Engineer: The target is a putative pterin-4-alpha-carbinolamine dehydratase: MSELASKKCVPCQVGVLPLKGSALKELQKHLRGWDVIEEHHLYKTFKFPDFKTALTFTNKVGEIAEEQGHHPQICLTWGKVEIKVYTHKIQGLTESDFILAAKIDAIG

The starting nanobody, numbered sequentially, is: QVQLQESGGGLVQAGGSLRLSCVASGRTDGIKFMVWFRQAPGKERKFVAAIIDGSASSAESVKGRFTISRDNAKNTVHLQMNSLKPEDTAVYYCHSTDLAENEDYWGKGTQVTVSS

Modelled complex:
Amino acid sequence: MSELASKKCVPCQVGVLPLKGSALKELQKHLRGWDVIEEHHLYKTFKFPDFKTALTFTNKVGEIAEEQGHHPQICLTWGKVEIKVYTHKIQGLTESDFILAAKIDAIG
Amino acid sequence: QVQLQESGGGLVQAGGSLRLSCVASGRTDGIKFMVWFRQAPGKERKFVAAIIDGSASSAESVKGRFTISRDNAKNTVHLQMNSLKPEDTAVYYCHSTDLAENEDYWGKGTQVTVSS
């Protein structure tokens, strides 16, 4: 289990700059199967055997997002959930995005 | 590798009860999202109930009659089936998803037959 999954997401402060370069790569080492896209967002696809199972997973992700105050974009289709995480205020990535992704990996 | 093994199926009269078990073995540290499916003769495999982080959900057709639970110490999931009906007759399959590795595993199934 990643040490990131034990941390708490924090609100983005005024003046915070997006993470770039090696900082992204270091944080990404704590995740499994997440892509960093254009230094802007994290992306991962989760596959399930049917719609109800995918929905059950989606609801759990939603609960974690509410607890953390940090909300991903979730696209649910039959047997598939696509998750996109970034910090809207800065249109980029912060540590909280990686914390949320790590918590999603740790579901179950 | 992860292996899933179901047990507890059998023949039961309508109104009766059965308790199914699914034991996970092998590399089980990522096996936390557990689901029961069932497949009636000539029909598609359908969702029955799921448990994730202690939260349970079930299909409308079994709500109030079937209860899913998990024994984390034994890597075992149970499906308590009460008030069984002939339409519950099916092969019941245990399924798990390793979300970190995006891998899924299926058991071989256990037959449940409910006679009227």
């Amino acid at each position: 289990m990643s040490e990131l999954a034990s941390k708490k997401c924090v609100p983005c402060q005024v003046g915070v700059l997006p993470l770039k370069g090696s900082a992204l790569k270091e944080l990404q080492k704590h995740l499994r199967g997440w892509d960093v896209i254009e230094e802007h967002h994290l992306y991962k696809t989760f596959k399930f055997p049917d719609f109800k199972t995918a929905l059950t997973f989606t609801n759990k992700v939603g609960e974690i997002a509410e607890e953390q105050g940090h909300h991903p974009q979730i696209c649910l289709t039959w047997g598939k959930v696509e998750i996109k995480v970034y910090t809207h205020k800065i249109q980029g990535l912060t540590e909280s995005d990686f914390i949320l992704a790590a918590k999603i990996d740790a579901i179950g | 590798q992860v292996q899933l093994q179901e047990s507890g199926g059998g023949l039961v009269q309508a109104g009766g009860s059965l308790r199914l078990s699914c034991v996970a073995s092998g590399r089980t540290d990522g096996i936390k999202f557990m689901v029961w499916f069932r497949q009636a003769p000539g029909k598609e495999r359908k969702f029955v109930a799921a448990i994730i982080d202690g939260s349970a959900s079930s299909a409308e057709s079994v709500k109030g009659r079937f209860t899913i639970s998990r024994d984390n110490a034994k890597n075992t999931v149970h499906l308590q089936m009460n008030s069984l009906k002939p339409e519950d007759t099916a092969v019941y399959y245990c399924h798990s998803t390793d979300l970190a590795e995006n891998e899924d595993y299926w058991g071989k199934g256990t037959q449940v037959t409910v006679s009227s």

Analyst: All structures and outcomes here are computed, not measured.

Engineer: Binder S57, in CDR2, hydrogen-bonds to target T56. Is S57A bad news for binding?

Analyst: Yes, predicted binding suffers badly, and no reliable pose emerges. Alanine lacks the hydroxyl, so the starting design may depend on that bond.

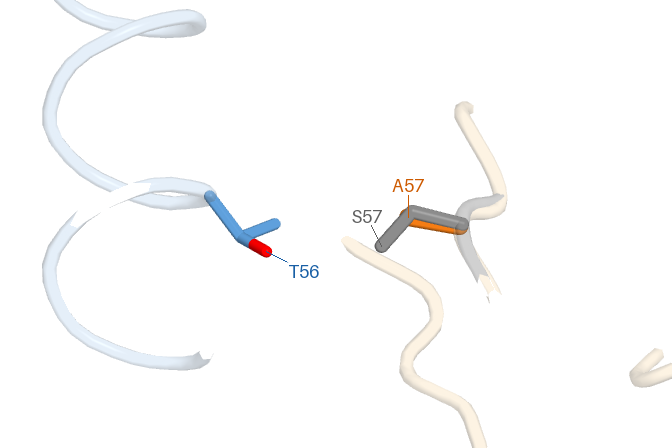
S57A overlaid on the earlier pose near target T56, with the old side chain gray, the new orange and target residues blue. Each close-up shows one of several predicted models, with close polar atoms joined by dashes; some don't hold up in repeat predictions, and the text doesn't count them.

Engineer: Binder F33 contacts target F48, T53, T56 and F57; D53 salt-bridges target K60 and bonds to G108; N102 bonds to the target backbone at T45 and K47. Is F33I+D53A+N102L stronger or weaker than the start?

Analyst: Much weaker, by prediction, with no dependable placement. Losing an aromatic ring and polar partners together probably costs too much, though no single swap can be blamed.

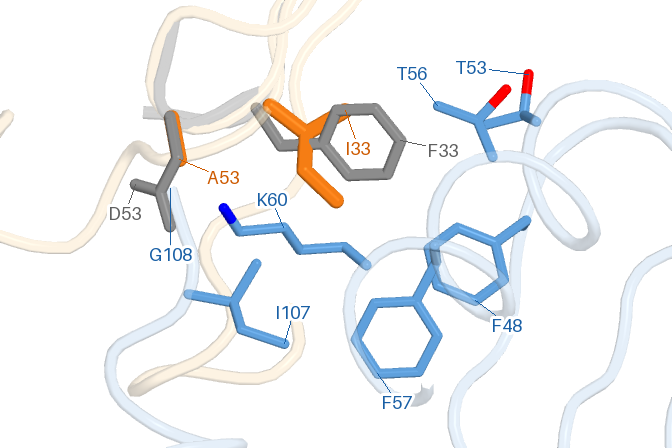
F33I+D53A overlaid on the earlier pose, near target F48, F57 and K60.

Engineer: Binder D53 has that salt bridge, while E101 in CDR3 grazes target R32. How does D53G+E101I bind compared with the start?

Analyst: More tightly in the model, making it the best design so far. G53 bonds to target K60 through its backbone, and I101 has no lasting contact. Binder I52 gains target F57 and binder T97 gains target F48, while S57 loses its bond. Glycine may let the loop resettle, but the swaps aren't separated.

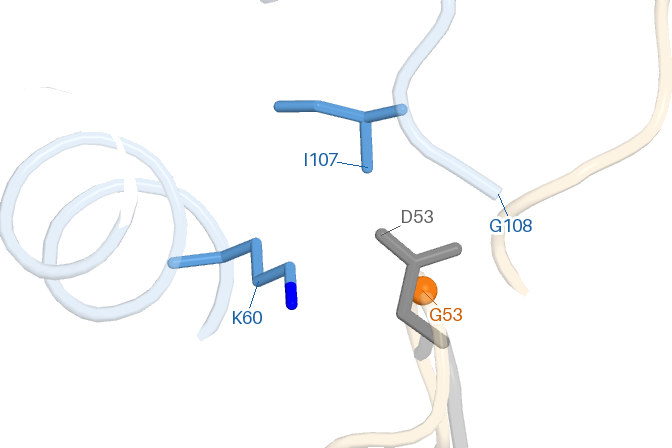
D53G beside target K60, I107 and G108.

Engineer: Binder K32, in CDR1, rests against target I107 and G108. Does K32N hurt?

Analyst: No, the prediction is about neutral, and K32 stays. Asparagine touches the same residues, suggesting it can stand in for lysine in this design.

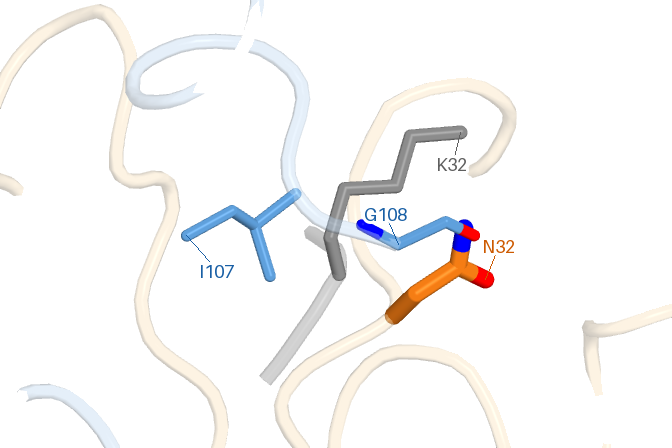
K32N beside target I107 and G108.

Engineer: Binder A59 has no stable contact, and A100 leans on target R32. Is A59T+A100P stronger or weaker than the best design so far?

Analyst: Far weaker, as modelled, without a trustworthy pose. Proline restricts the backbone and removes its amide hydrogen, which might disrupt CDR3, though A59T could contribute.

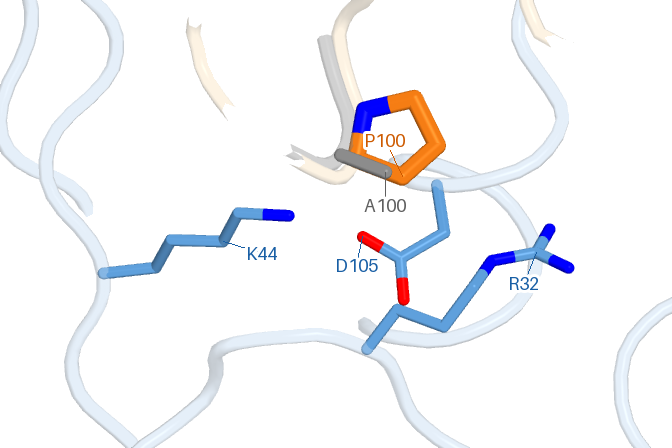
A100P near target R32, K44 and D105.

Engineer: Binder I52 contacts target F57, K60 and I107, and S57 now just brushes target K52 and T56. Binder L99 lies against target F46, F48 and F57, its backbone bonding to K44. How does I52L+S57A+L99F compare?

Analyst: It is predicted to bind more tightly, and all three carry forward. L52 keeps the same partners. F99 keeps the backbone bond and trades target F48 for D105 and I107, so its larger ring may fill this mostly hydrophobic patch better. A57 skims target T56, and is perhaps tolerated now because serine's bond is already gone.

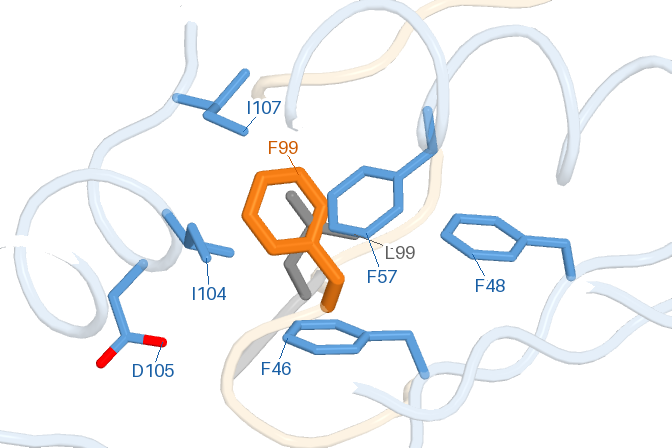
L99F among target F46, F48, F57, D105 and I107.

Engineer: Binder K32 still rests on target I107 and G108. Is K32N bad news in this background?

Analyst: Yes, predicted binding drops, so lysine stays. N32 bonds to target I107's backbone and binder F99 regains target F48. However, binder T97, F99 and A100 lose their links to target F48, D105 and K44, respectively. The same swap now appears to shift CDR3.

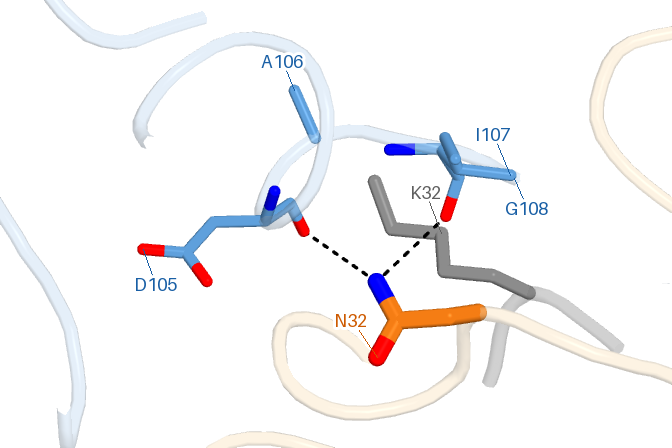
K32N near target D105, A106, I107 and G108.

Engineer: Binder F33 sits against target F48, T53, T56 and F57, and L52 against target F57, K60 and I107. Stronger or weaker with F33Y+L52F?

Analyst: Much weaker in the prediction, which finds no convincing pose. Both swaps add bulk around target F57, so crowding is plausible.

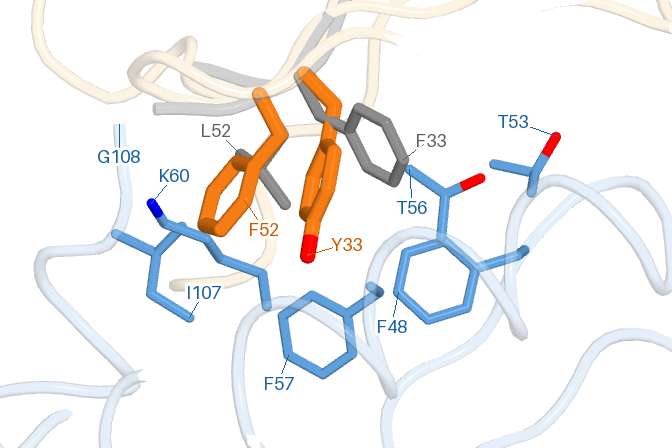
F33Y+L52F overlaid on the earlier pose, near target F48, T56, F57 and K60.

Engineer: Binder D104, in CDR3, makes no persistent contact. How does D104Q bind compared with the best design so far?

Analyst: More tightly, as computed, so it is kept. Q104 bonds to target K47's backbone and meets target F48, which binder F99 also regains. A longer, neutral side chain that can donate hydrogen bonds probably suits this strand edge better than aspartate.

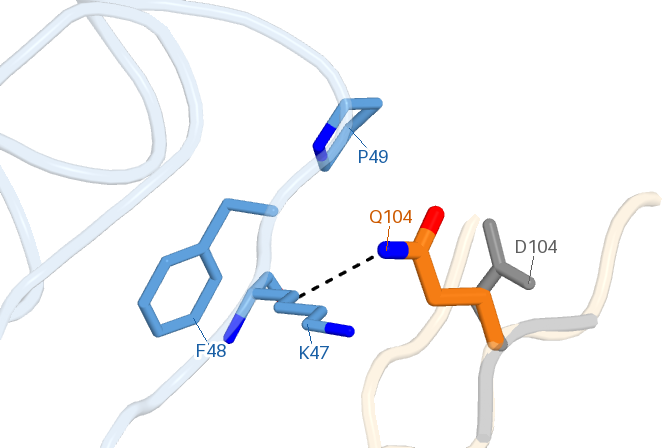
D104Q beside target K47, F48 and P49.

Engineer: Binder H95 contacts target P49, while A100 touches target R32 and bonds through its backbone to K44. Does H95I+A100Q harm binding?

Analyst: Yes, severely, according to the prediction. Q100 bonds to target K44 and D105, but I95 hardly reaches target P49. Binder G53 loses its bond, and T97 and F99 each lose some packing. The new bonds apparently can't offset a looser fit elsewhere.

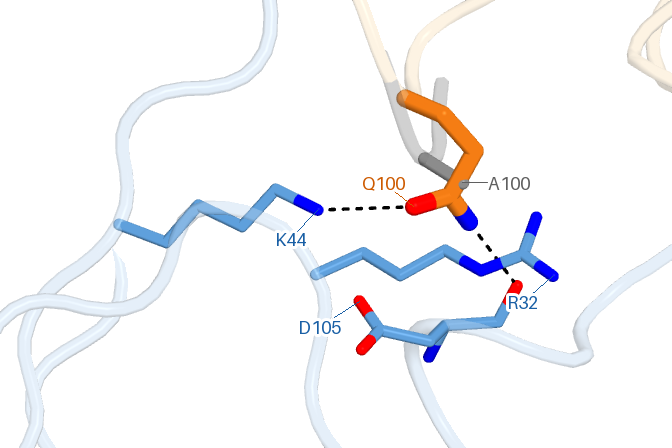
A100Q near target R32, K44 and D105.

Engineer: Binder A50 grazes target T56, G53 bonds to target K60, and F99 occupies the patch around target F46 and F57. Is A50S+G53R+F99Y stronger or weaker?

Analyst: Far weaker, as predicted, with no credible placement. Arginine might repel target K60, or tyrosine's hydroxyl might sit poorly among hydrophobic residues. This design can't distinguish the causes.

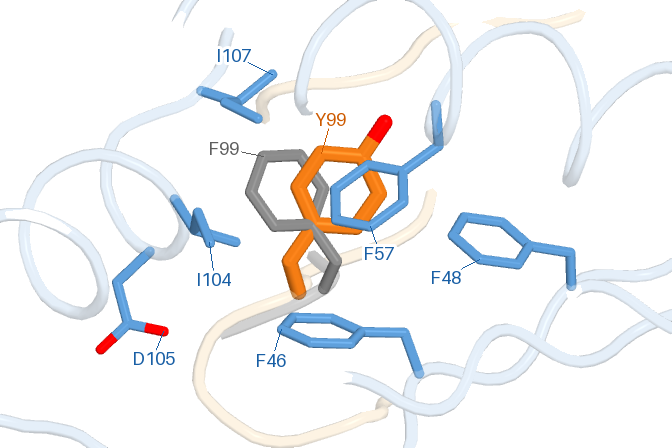
F99Y among target F46, F48, F57, D105 and I107.

Engineer: Binder Q104 engages target F48 and K47's backbone. How does Q104Y compare?

Analyst: It is expected to bind more weakly, so glutamine stays. Y104 lies against target K47 and F48 and bonds to both backbones, so the contacts don't explain the decline.

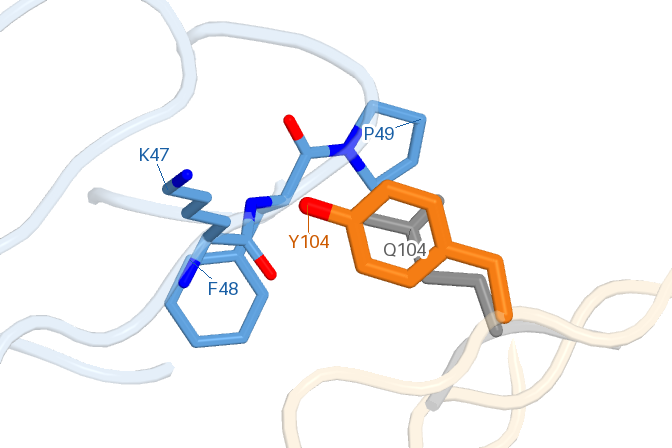
Q104Y beside target K47, F48 and P49.

Engineer: Binder S58 skims target K52, and T97 touches target F48. Is S58G+T97Y bad news?

Analyst: Yes, modelled binding falls sharply. Y97 keeps that contact and bonds to target K47's backbone, but binder N102 loses its bond there. Binder F33 and G53 also lose target F57 and K60, respectively. The big ring may wedge the surfaces apart, or glycine may loosen CDR2.

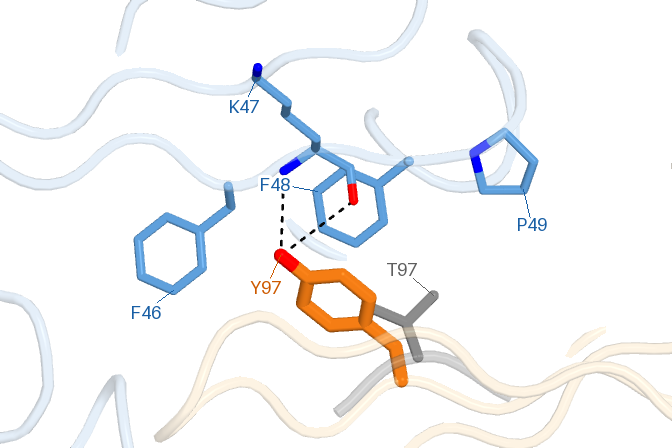
T97Y near target F46, K47, F48 and P49.

Engineer: Binder S58 still skims target K52, and A100 contacts target R32 and K44. Is S58Y+A100R stronger or weaker?

Analyst: Stronger, by prediction, and it becomes the best design so far. Y58 only brushes target K52. R100 keeps the backbone bond to target K44 but brings a positive charge near target R32, which is normally unfavorable. These contacts leave the gain unexplained.

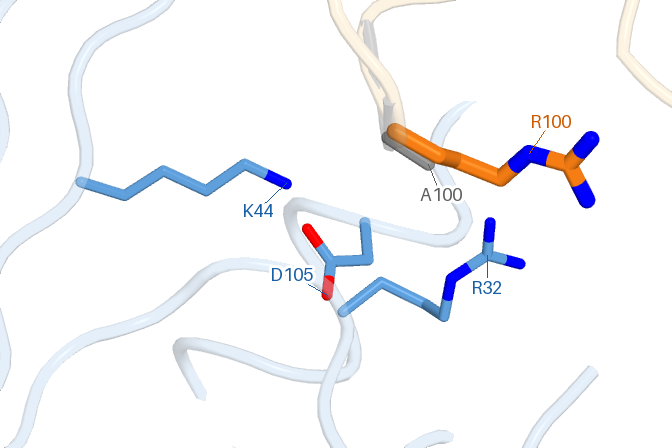
A100R near target R32, K44 and D105.

Engineer: Binder L52 nestles against target F57, K60 and I107, while I101 grazes target R32. How does L52N+I101T bind by comparison?

Analyst: Much more weakly in the model, with no reliable pose. A polar amide probably suits leucine's hydrophobic surroundings poorly, although I101T may share the blame.

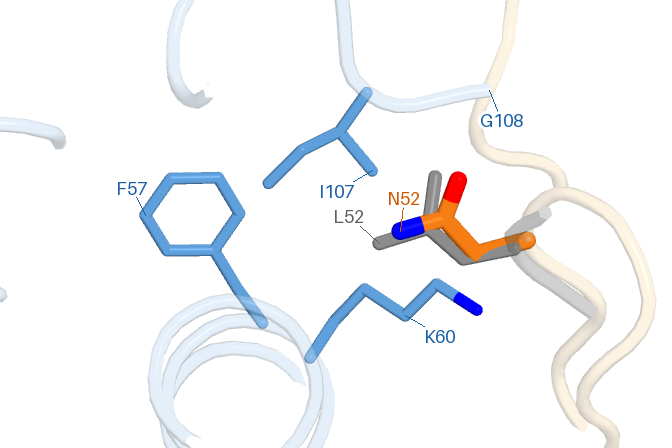
L52N overlaid on the earlier pose, near target F57, K60, I107 and G108.

Engineer: Binder L52 has those same partners, and Y58 brushes target K52. Does L52V+Y58E hurt?

Analyst: Yes, predicted binding suffers greatly. V52 touches target T56 and K60 but misses F57 and I107, and E58 forms no salt bridge with target K52. Binder S55 loses a bond to target K60, and T97 leaves target F48. Valine may be too short, though its effect isn't isolated.

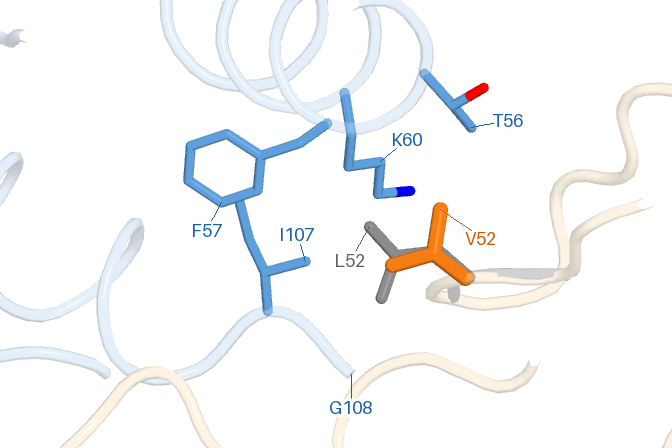
L52V near target T56, F57, K60 and I107.

Engineer: Which design is best overall?

Analyst: The one carrying I52L+D53G+S57A+S58Y+L99F+A100R+E101I+D104Q. It has a confidently modelled interface and far better predicted binding than the start: QVQLQESGGGLVQAGGSLRLSCVASGRTDGIKFMVWFRQAPGKERKFVAAILGGSAAYAESVKGRFTISRDNAKNTVHLQMNSLKPEDTAVYYCHSTDFRINEQYWGKGTQVTVSS

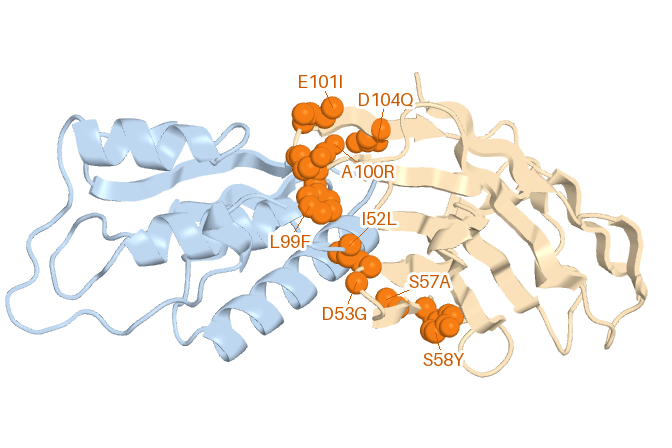
The final complex, with the target pale blue, the binder pale orange and side chains changed from the start as orange spheres.

Engineer: What does this target want from a binder?

Analyst: The predictions favor a close hydrophobic fit over target F46, F48, F57 and I107, supplied by phenylalanines at binder 33 and 99 and leucine at 52. Binder F37, H95 and W106 cover target P49, a small T97 meets target F48, and K32 rests on the target's C-terminus.

Around that core, they favor hydrogen bonds: binder G53 and S55 to target K60, R100's backbone to target K44, and N102 to the target backbone at T45 and K47. At binder 104, glutamine beats both aspartate and tyrosine, the only gain traced to a single swap.

Mostly from combined swaps, they argue against shorter, polar or bulkier residues at binder 52, replacing F33 or H95, tyrosine at 97 or 99, and proline at 100. They also disfavor adding hydrogen bonds at the expense of the surrounding packing.